# Designing a nanobody against an AlpA family regulator

Target, an AlpA family transcriptional regulator from Pseudomonadota: MHQFDKLPDSAFVRQAQLLGSVLPFSGTTLWRMVKEAKFPSPVKLGAGVTAWRVGTVRAWLREREASAQKVVVGVDS

Starting nanobody: QVQLQESGGGLVQPGGSLRLSCAASGFTSGSLTASWVRQAPGEGREWVSRILVLLGETYYADSVKGRFTIARDNVKNTLYLLMDSLKSDDTAVYYCARRVLSPDDGSLTDYWGQGTQVTVSS

Structure prediction before any mutation:
């Protein structure tokens, strides 16, 4: 596993890097989530290279935590 | 299967220090956050600190800022809470928690430890 948290926001990660150590999804799940707008769309870098900007993935991760923060820490049961 | 176990609690005088540990087993990729949450007698659970595991970003409740430090050891898969300048108001059971992204659809599941008692009394 490489240190995703050490990459600059301007860097790019391809599907293999993203699924190998960052997200738990299969390729099928990743692309379904992209199609359903549940995960950000990638950008094309030319020559058939498809990648995600690291900053975009980070924003998605932060949004997932923020939207669910009330449930984790606010459980008064 | 996912298991969390806290340790390091105990009795300490005001102004003292403790280090809590949370060992995790059964975790794979998909951990979104790791957190410390505490519950004092007769009160609800209070968020203390959390880390977005993949980002290394740390957050603290105002009541503990400057006194507590969350840290992790990726090799040991262990979460720590370093507590300094302890006050009587810090007396509580401390729980670690992990929030995990489901590999199937990205839904979130929370796992909790059993808790470790911290008592700050003179």
């Amino acid at each position: 596993m490489h240190q995703f948290d050490k990459l600059p926001d301007s860097a790019f990660v391809r599907q293999a890097q993203l699924l190998g150590s960052v997200l738990p999804f299969s390729g099928t799940t990743l692309w379904r989530m992209v199609k359903e707008a549940k995960f950000p769309s990638p950008v094309k870098l030319g020559a058939g290279v498809t990648a995600w900007r690291v900053g975009t993935v980070r924003a998605w991760l932060r949004e997932r935590e923020a939207s669910a923060q009330k449930v984790v820490v606010g459980v008064d049961s | 299967q996912v298991q969390l176990q806290e340790s390091g609690g105990g009795l300490v005088q005001p102004g003292g220090s403790l280090r809590l540990s949370c060992a995790a087993s059964g975790f794979t990729s998909g951990s979104l956050t790791a957190s410390w949450v505490r519950q004092a007698p007769g009160e609800g659970r209070e968020w203390v600190s959390r880390i977005l595991v993949l980002l290394g970003e740390t957050y603290y409740a105002d009541s503990v800022k400057g006194r507590f430090t969350i840290a992790r050891d990726n090799v040991k898969n262990t979460l720590y809470l370093l507590m300094d300048s302890l006050k009587s108001d810090d007396t509580a059971v401390y729980y670690c928690a992990r929030r995990v992204l489901s590999p199937d659809d990205g839904s979130l599941t929370d796992y909790w430890g059993q808790g470790t008692q911290v008592t700050v009394s003179s």

The site spans a target helix carrying R58, W60, L61, R62, R64 and E65, a loop around P24, the region from R32 to K38, and a tail beginning at A68. Both chains are numbered sequentially, without an antibody numbering scheme. All structures and effects on binding are computed predictions, not measurements.

Each variant makes replacements in the parent, the best nanobody so far, and is compared with it.

## CDR loops across the site

What follows from P103L, D104Y and D110L, where P103 rests on target P24, the D104 backbone hydrogen-bonds to target R32, and D110 grazes target V71 and V72?

Prediction: The set is expected to hurt. The contacts at 103 and 104 persist, and L110 still brushes target V72, so the contacts offer little explanation.

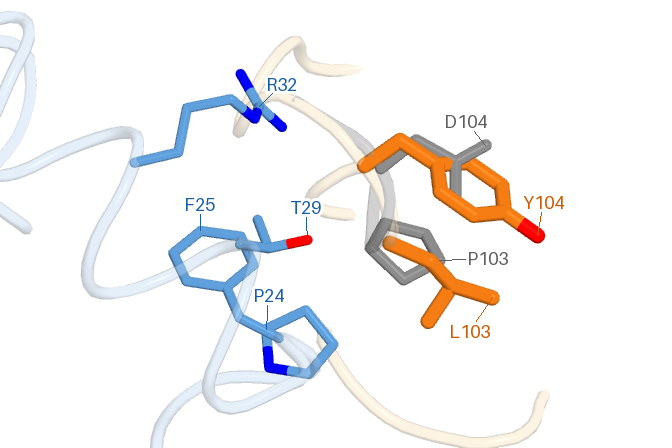
P103L and D104Y near target P24 and R32, with old side chains gray, new ones orange and target residues blue. Dashes in these pictures mark polar contacts in a single prediction; the text follows the consensus of the predictions, so the two can differ.

G30 skims target P24, L32 lies against target L61, R64 and E65, and T33 hydrogen-bonds to that glutamate. How do G30W, L32D and T33K fare?

Prediction: They are expected to hurt, and no reliable pose emerges. One possible cause is trading a nonpolar contact for a negative charge beside target E65.

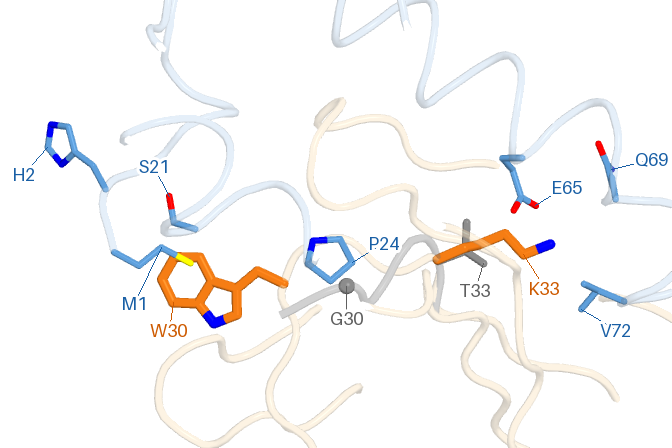
G30W and T33K, laid onto the parent's pose, near target P24 and E65.

What about S29K, L52F and L108V, where the old residues respectively graze target L23, contact target E65 and contact target R64?

Prediction: These replacements are expected to help, and all enter the parent. K29 hydrogen-bonds to the target's L19 backbone and meets its P24, F52 covers target L61, R62 and E65, and V108 adds target A68. Broader packing plausibly outweighs the loss of the T33 and R50 bonds to target E65.

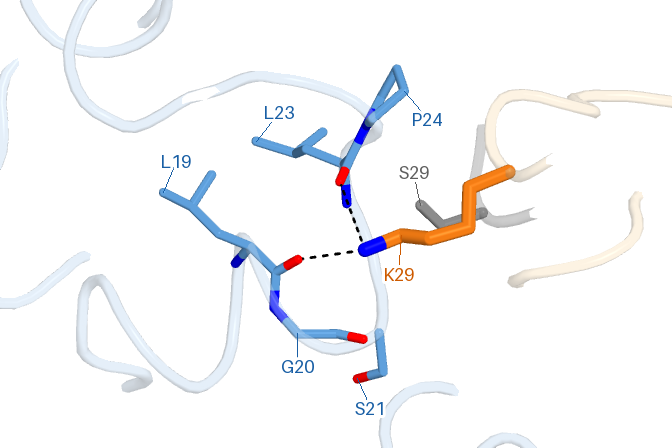
S29K beside target L19 and P24.

G30 and D105 only brush target P24 and M33, respectively, while L54 meets target H2, V22 and L61. What do G30W, L54I and D105Y do?

Prediction: Together they are expected to hurt. W30 covers target S21 through P24, I54 meets target F4, and Y105 reaches target K38. However, the pose shifts and K29 loses its hold on the loop, perhaps displaced by the bulky tryptophan.

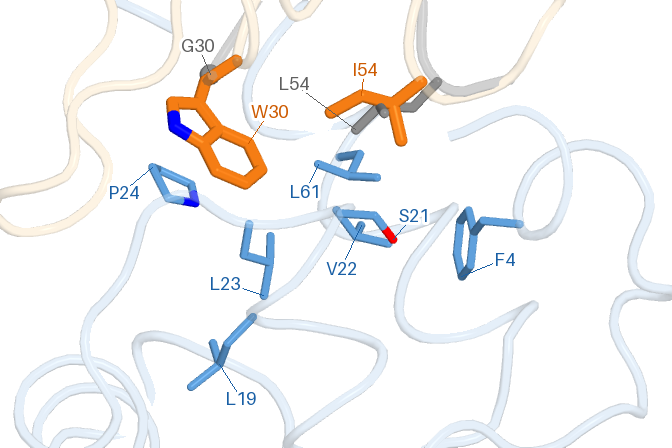
L54I and G30W with target F4, V22, P24 and L61.

R99 salt-bridges to target E65, bonds to its backbone and touches target A68, while the G106 backbone bonds to target R64. What comes of R99H and G106I?

Prediction: This pair is expected to hurt. I106 gains packing on target K38, W60 and R64, but the pose moves and H99 has no stable contact. Histidine, shorter and mostly uncharged, probably substitutes poorly for arginine.

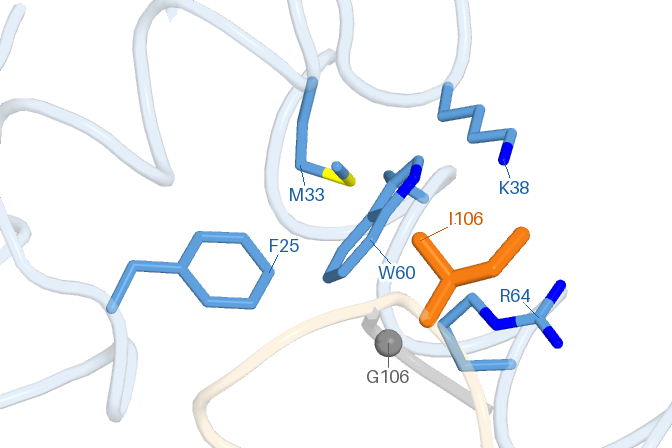
G106I among target K38, W60 and R64.

How does the parent respond to L54I, D105S and G106P, with L54 on target H2, V22 and L61, D105 grazing target M33, and G106 bonded to target R64?

Prediction: The combination is expected to help and is carried forward. I54 contacts target F4 and V22, P106 keeps the backbone bond while adding target M33 and K38, and T33 regains its bond to target E65. Proline may steady CDR3, though its contribution is not isolated.

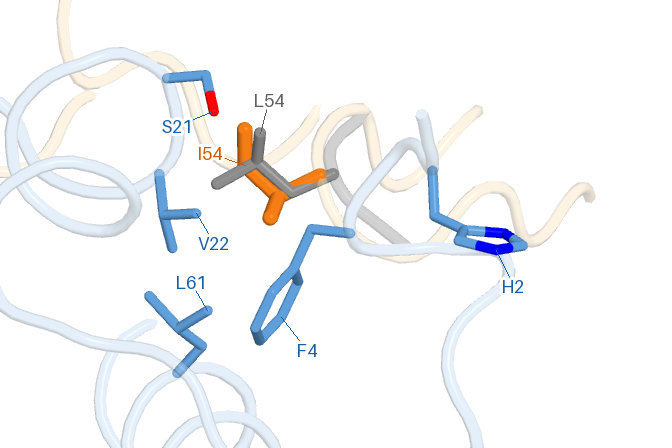
L54I near target F4, V22 and L61.

A34 has no stable target contact, and D104 bonds through its backbone to target R32. What is the effect of A34M and D104T?

Prediction: Little change is expected, and the parent stays. M34 makes no lasting contact and T104 keeps the bond, which needs no particular side chain. The T33 bond to target E65 disappears without evident cost.

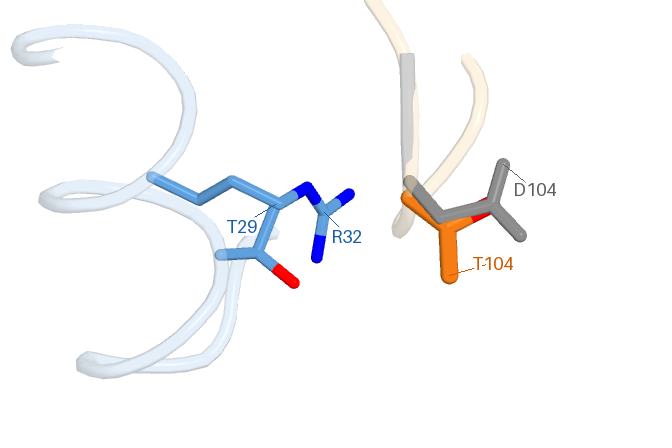
D104T beside target T29 and R32.

K29 sits on target P24, F52 spans target L61, R62 and E65, and D104 bonds to target R32. Where do K29S, F52L and D104T lead?

Prediction: They are expected to hurt. S29 merely skims target P24, L52 retains only target E65, and R99 loses its salt bridge. Since D104T appeared harmless in the previous variant, the two smaller side chains are the likelier cause.

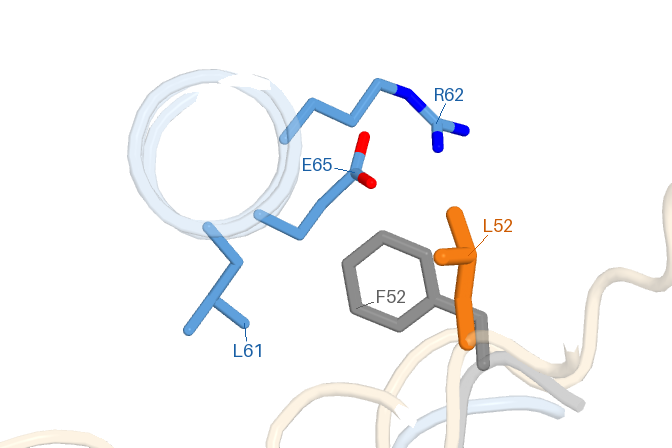
F52L against target L61, R62 and E65.

## The target's tail and nonpolar patches

What happens with D104I and D110E, given that D104 bonds to target R32 and D110 just reaches target Q69?

Prediction: The pair is expected to help, and this variant becomes the parent. I104 keeps the backbone bond. E110 forms backbone-to-backbone hydrogen bonds with target Q69 and V71 and lies against target K70. Y111 also gains target V71, and F27 gains target P24. Strand-like pairing with the tail may explain the benefit.

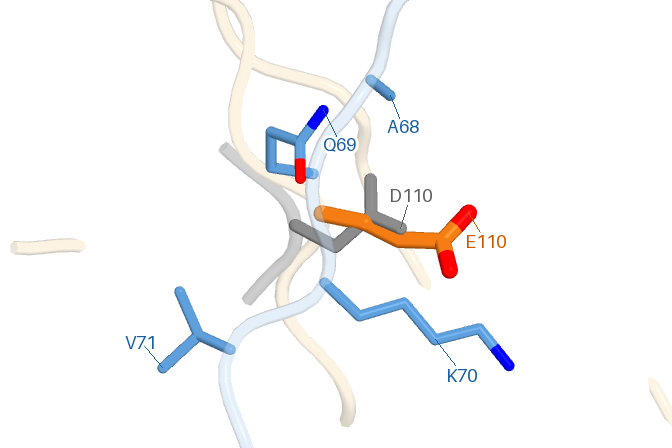
D110E alongside target Q69, K70 and V71.

I54 nestles against target F4 and V22, and S105 brushes target F25 and M33. How do I54F and S105D compare?

Prediction: These are expected to hurt. F54 trades target V22 for L61, while D105 keeps the same light contacts. The ring may fit less well, but the added charge could also matter.

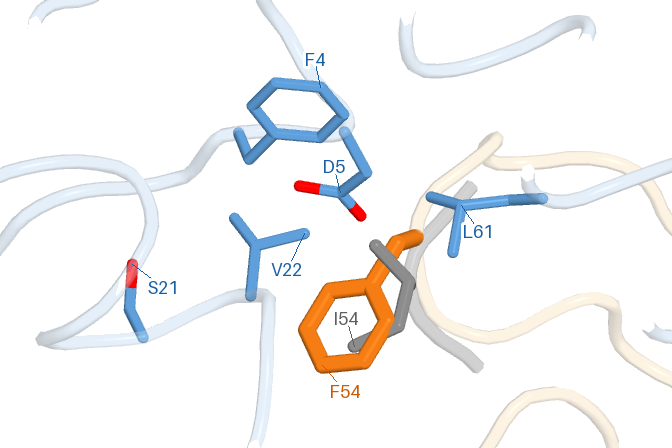
I54F among target F4, V22 and L61.

What of I54W, R99H and P103I, where I54 meets target F4 and V22, R99 holds target E65 and A68, and P103 skims the target's P24 loop?

Prediction: The trio is expected to hurt badly. W54 adds target S21 and L61, and I103 rests on target P24. H99 hydrogen-bonds to target E65 without a salt bridge, and F52 loses target L61 and R62. Crowding by tryptophan and the lost charge may both contribute.

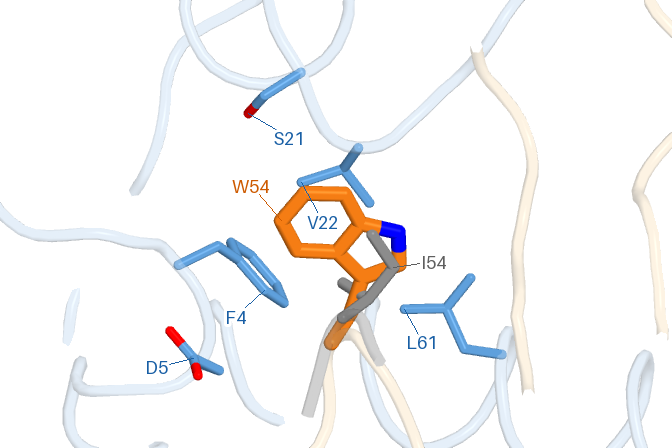
I54W with target F4, S21, V22 and L61.

L32 contacts target R64 and E65, L101 contacts target P24, F25 and W60, and E110 pairs with the target's tail. What do L32Y, L101F and E110A bring?

Prediction: They are expected to hurt greatly. The nanobody cannot be placed reliably, possibly because two aromatic rings overfill spaces that suit leucine.

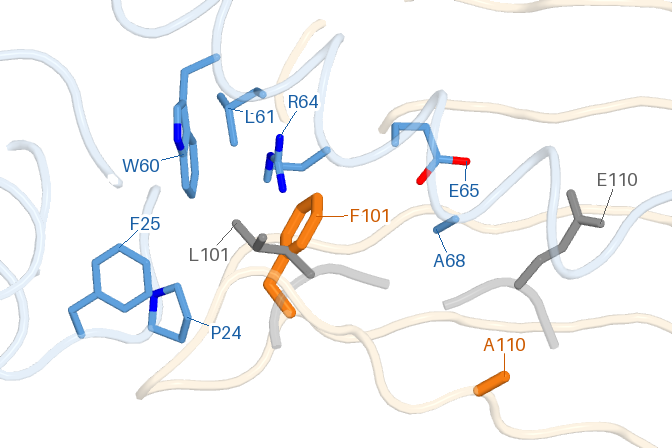
L101F and E110A with target P24, F25, W60 and A68.

How do S102V, V108Q and Y111F fare, when S102 grazes target P24 and F25, V108 engages target R64, A68 and Q69, and Y111 touches target V71?

Prediction: This set is expected to hurt severely. V102 brushes target F25, while Q108 and F111 have no stable contacts, suggesting a loosened hold on the tail.

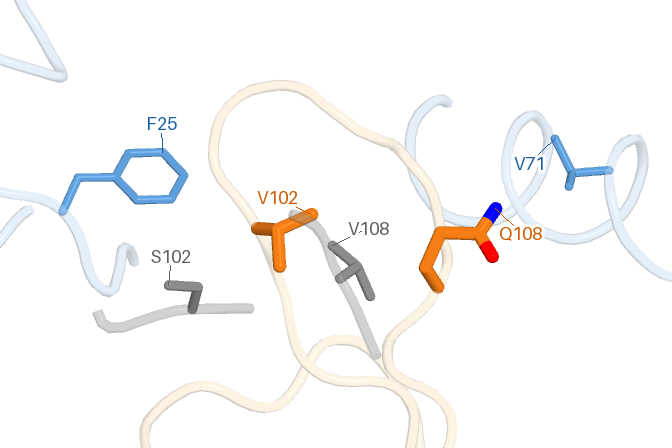
V108Q and S102V near target F25 and V71, with the parent laid onto the new pose.

## The target helix and its flanks

L32 leans on target R64 and E65, while V108 meets target R64 and A68 and pairs with target Q69. What results from L32K and V108Q?

Prediction: The two are expected to hurt substantially, leaving no dependable pose. Both put polar groups at nonpolar packing positions, and lysine may repel target R64.

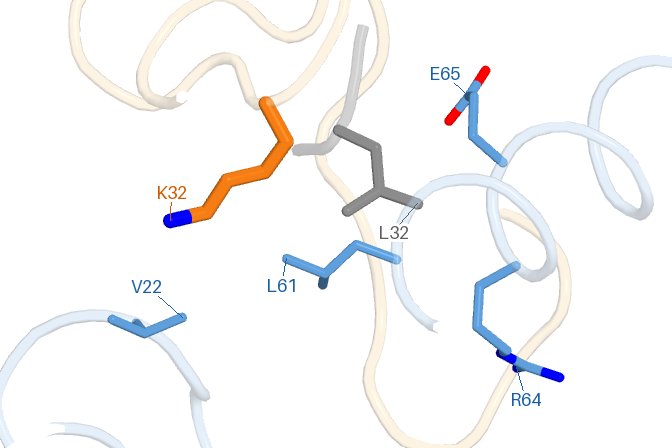
L32K near target L61, R64 and E65.

F52 covers target L61, R62 and E65, I104 bonds to target R32, and E110 pairs with target Q69 and V71. What about F52I, I104Y and E110D?

Prediction: They are expected to hurt sharply. Y104 keeps its bond, but I52 loses stable contact and D110 only grazes target Q69. Losing helix packing and tail pairing together probably explains the drop.

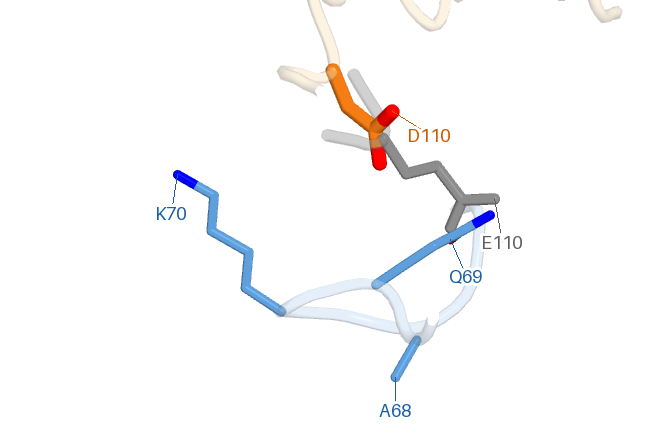
E110D beside target A68, Q69 and K70.

What follows from L32F, E57G and R99K, where L32 touches target R64 and E65, and E57 and R99 salt-bridge to target R62 and E65, respectively?

Prediction: The combination is expected to hurt considerably. F32 retains only target E65, G57 loses its contact, and K99 keeps the salt bridge without the backbone bond. F52 also loses target L61 and R62, so the cost seems spread along the helix.

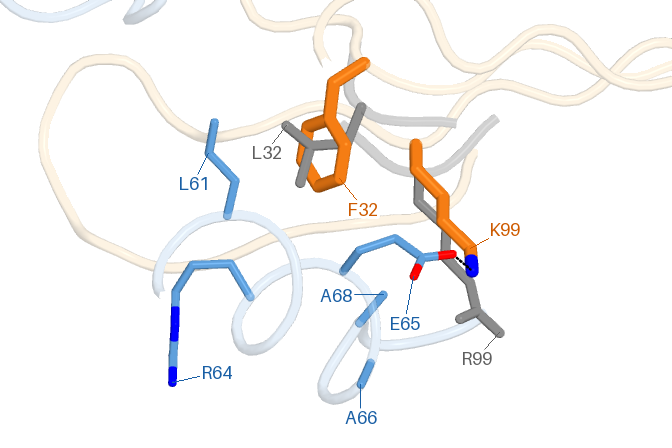
R99K and L32F around target R64, E65 and A68.

E57 pairs its charge with target R62, and P103 lightly touches target P24, F25, S26 and T29. What do E57W and P103F do?

Prediction: These replacements are expected to hurt heavily. No trustworthy pose results, with the missing negative charge and the added bulk both possible causes.

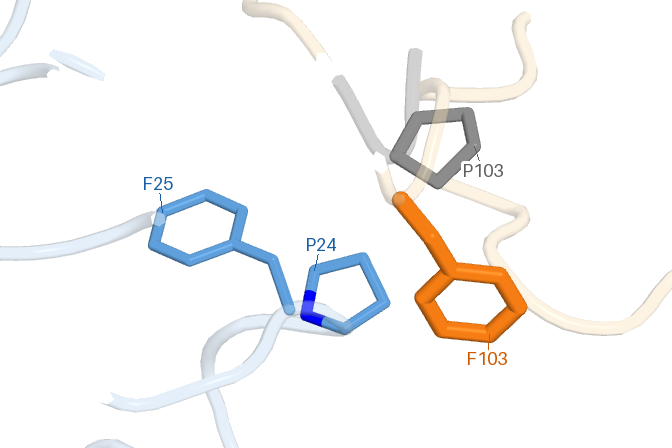
P103F next to target P24 and F25.

What comes of E57F, S105V and T109L, with E57 bridged to target R62, S105 brushing target F25 and M33, and T109 on target V71?

Prediction: They are expected to hurt a great deal. The nanobody adopts a different pose, with F57 on target P24 and neither V105 nor L109 in stable contact. The lost salt bridge may have helped set its orientation.

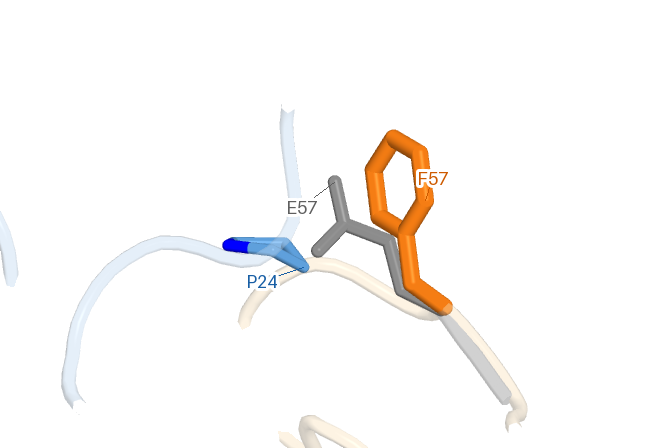
E57F near target P24, with the parent laid onto the new pose.

T33 hydrogen-bonds to target E65, S105 skims target F25 and M33, and V108 engages target R64, A68 and Q69. How do T33N, S105M and V108F turn out?

Prediction: The set is expected to hurt markedly, and the pose is uncertain. All three side chains grow, so crowding is plausible, though no single replacement can be blamed.

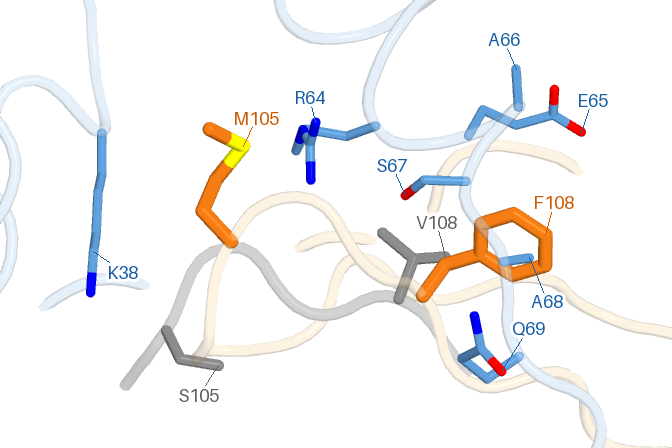
V108F and S105M, laid onto the parent's pose, near target K38, R64 and A68.

## The whole interface

The best design carries S29K, L52F, L54I, D104I, D105S, G106P, L108V and D110E. It is predicted to bind far better than the start, with a confidently modelled interface.

Final nanobody: QVQLQESGGGLVQPGGSLRLSCAASGFTKGSLTASWVRQAPGEGREWVSRIFVILGETYYADSVKGRFTIARDNVKNTLYLLMDSLKSDDTAVYYCARRVLSPISPSVTEYWGQGTQVTVSS

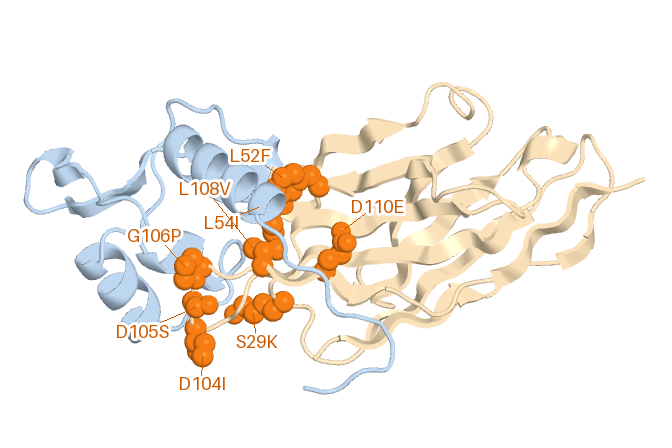
The final complex, with the target pale blue, the binder pale orange and side chains that differ from the start as orange spheres.

Along the target helix, the predictions favor complementary charges surrounded by close packing. Binder R50 and R99 pair with target E65, and binder E57 pairs with target R62. Around them sit an aromatic F52, leucines at 32 and 55, and a small polar T33.

On the target's nonpolar patches, they favor medium aliphatic side chains: I54 against target F4 and V22, and L101 against target P24, F25 and W60. Binder F27 and K29 also cover target P24. In CDR3, P106 and a compact V108 flank target R64, and binder residues 108 to 111 run along the tail, with glutamate preferred at 110. Binder position 104 bonds through its backbone and keeps that bond with several side chains.

The predictions disfavor removing the charges at binder positions 57 and 99, placing large rings at 30 or 54, and putting polar or aromatic residues at 32 or 108. Because every variant combines replacements, these preferences for individual positions remain inferences.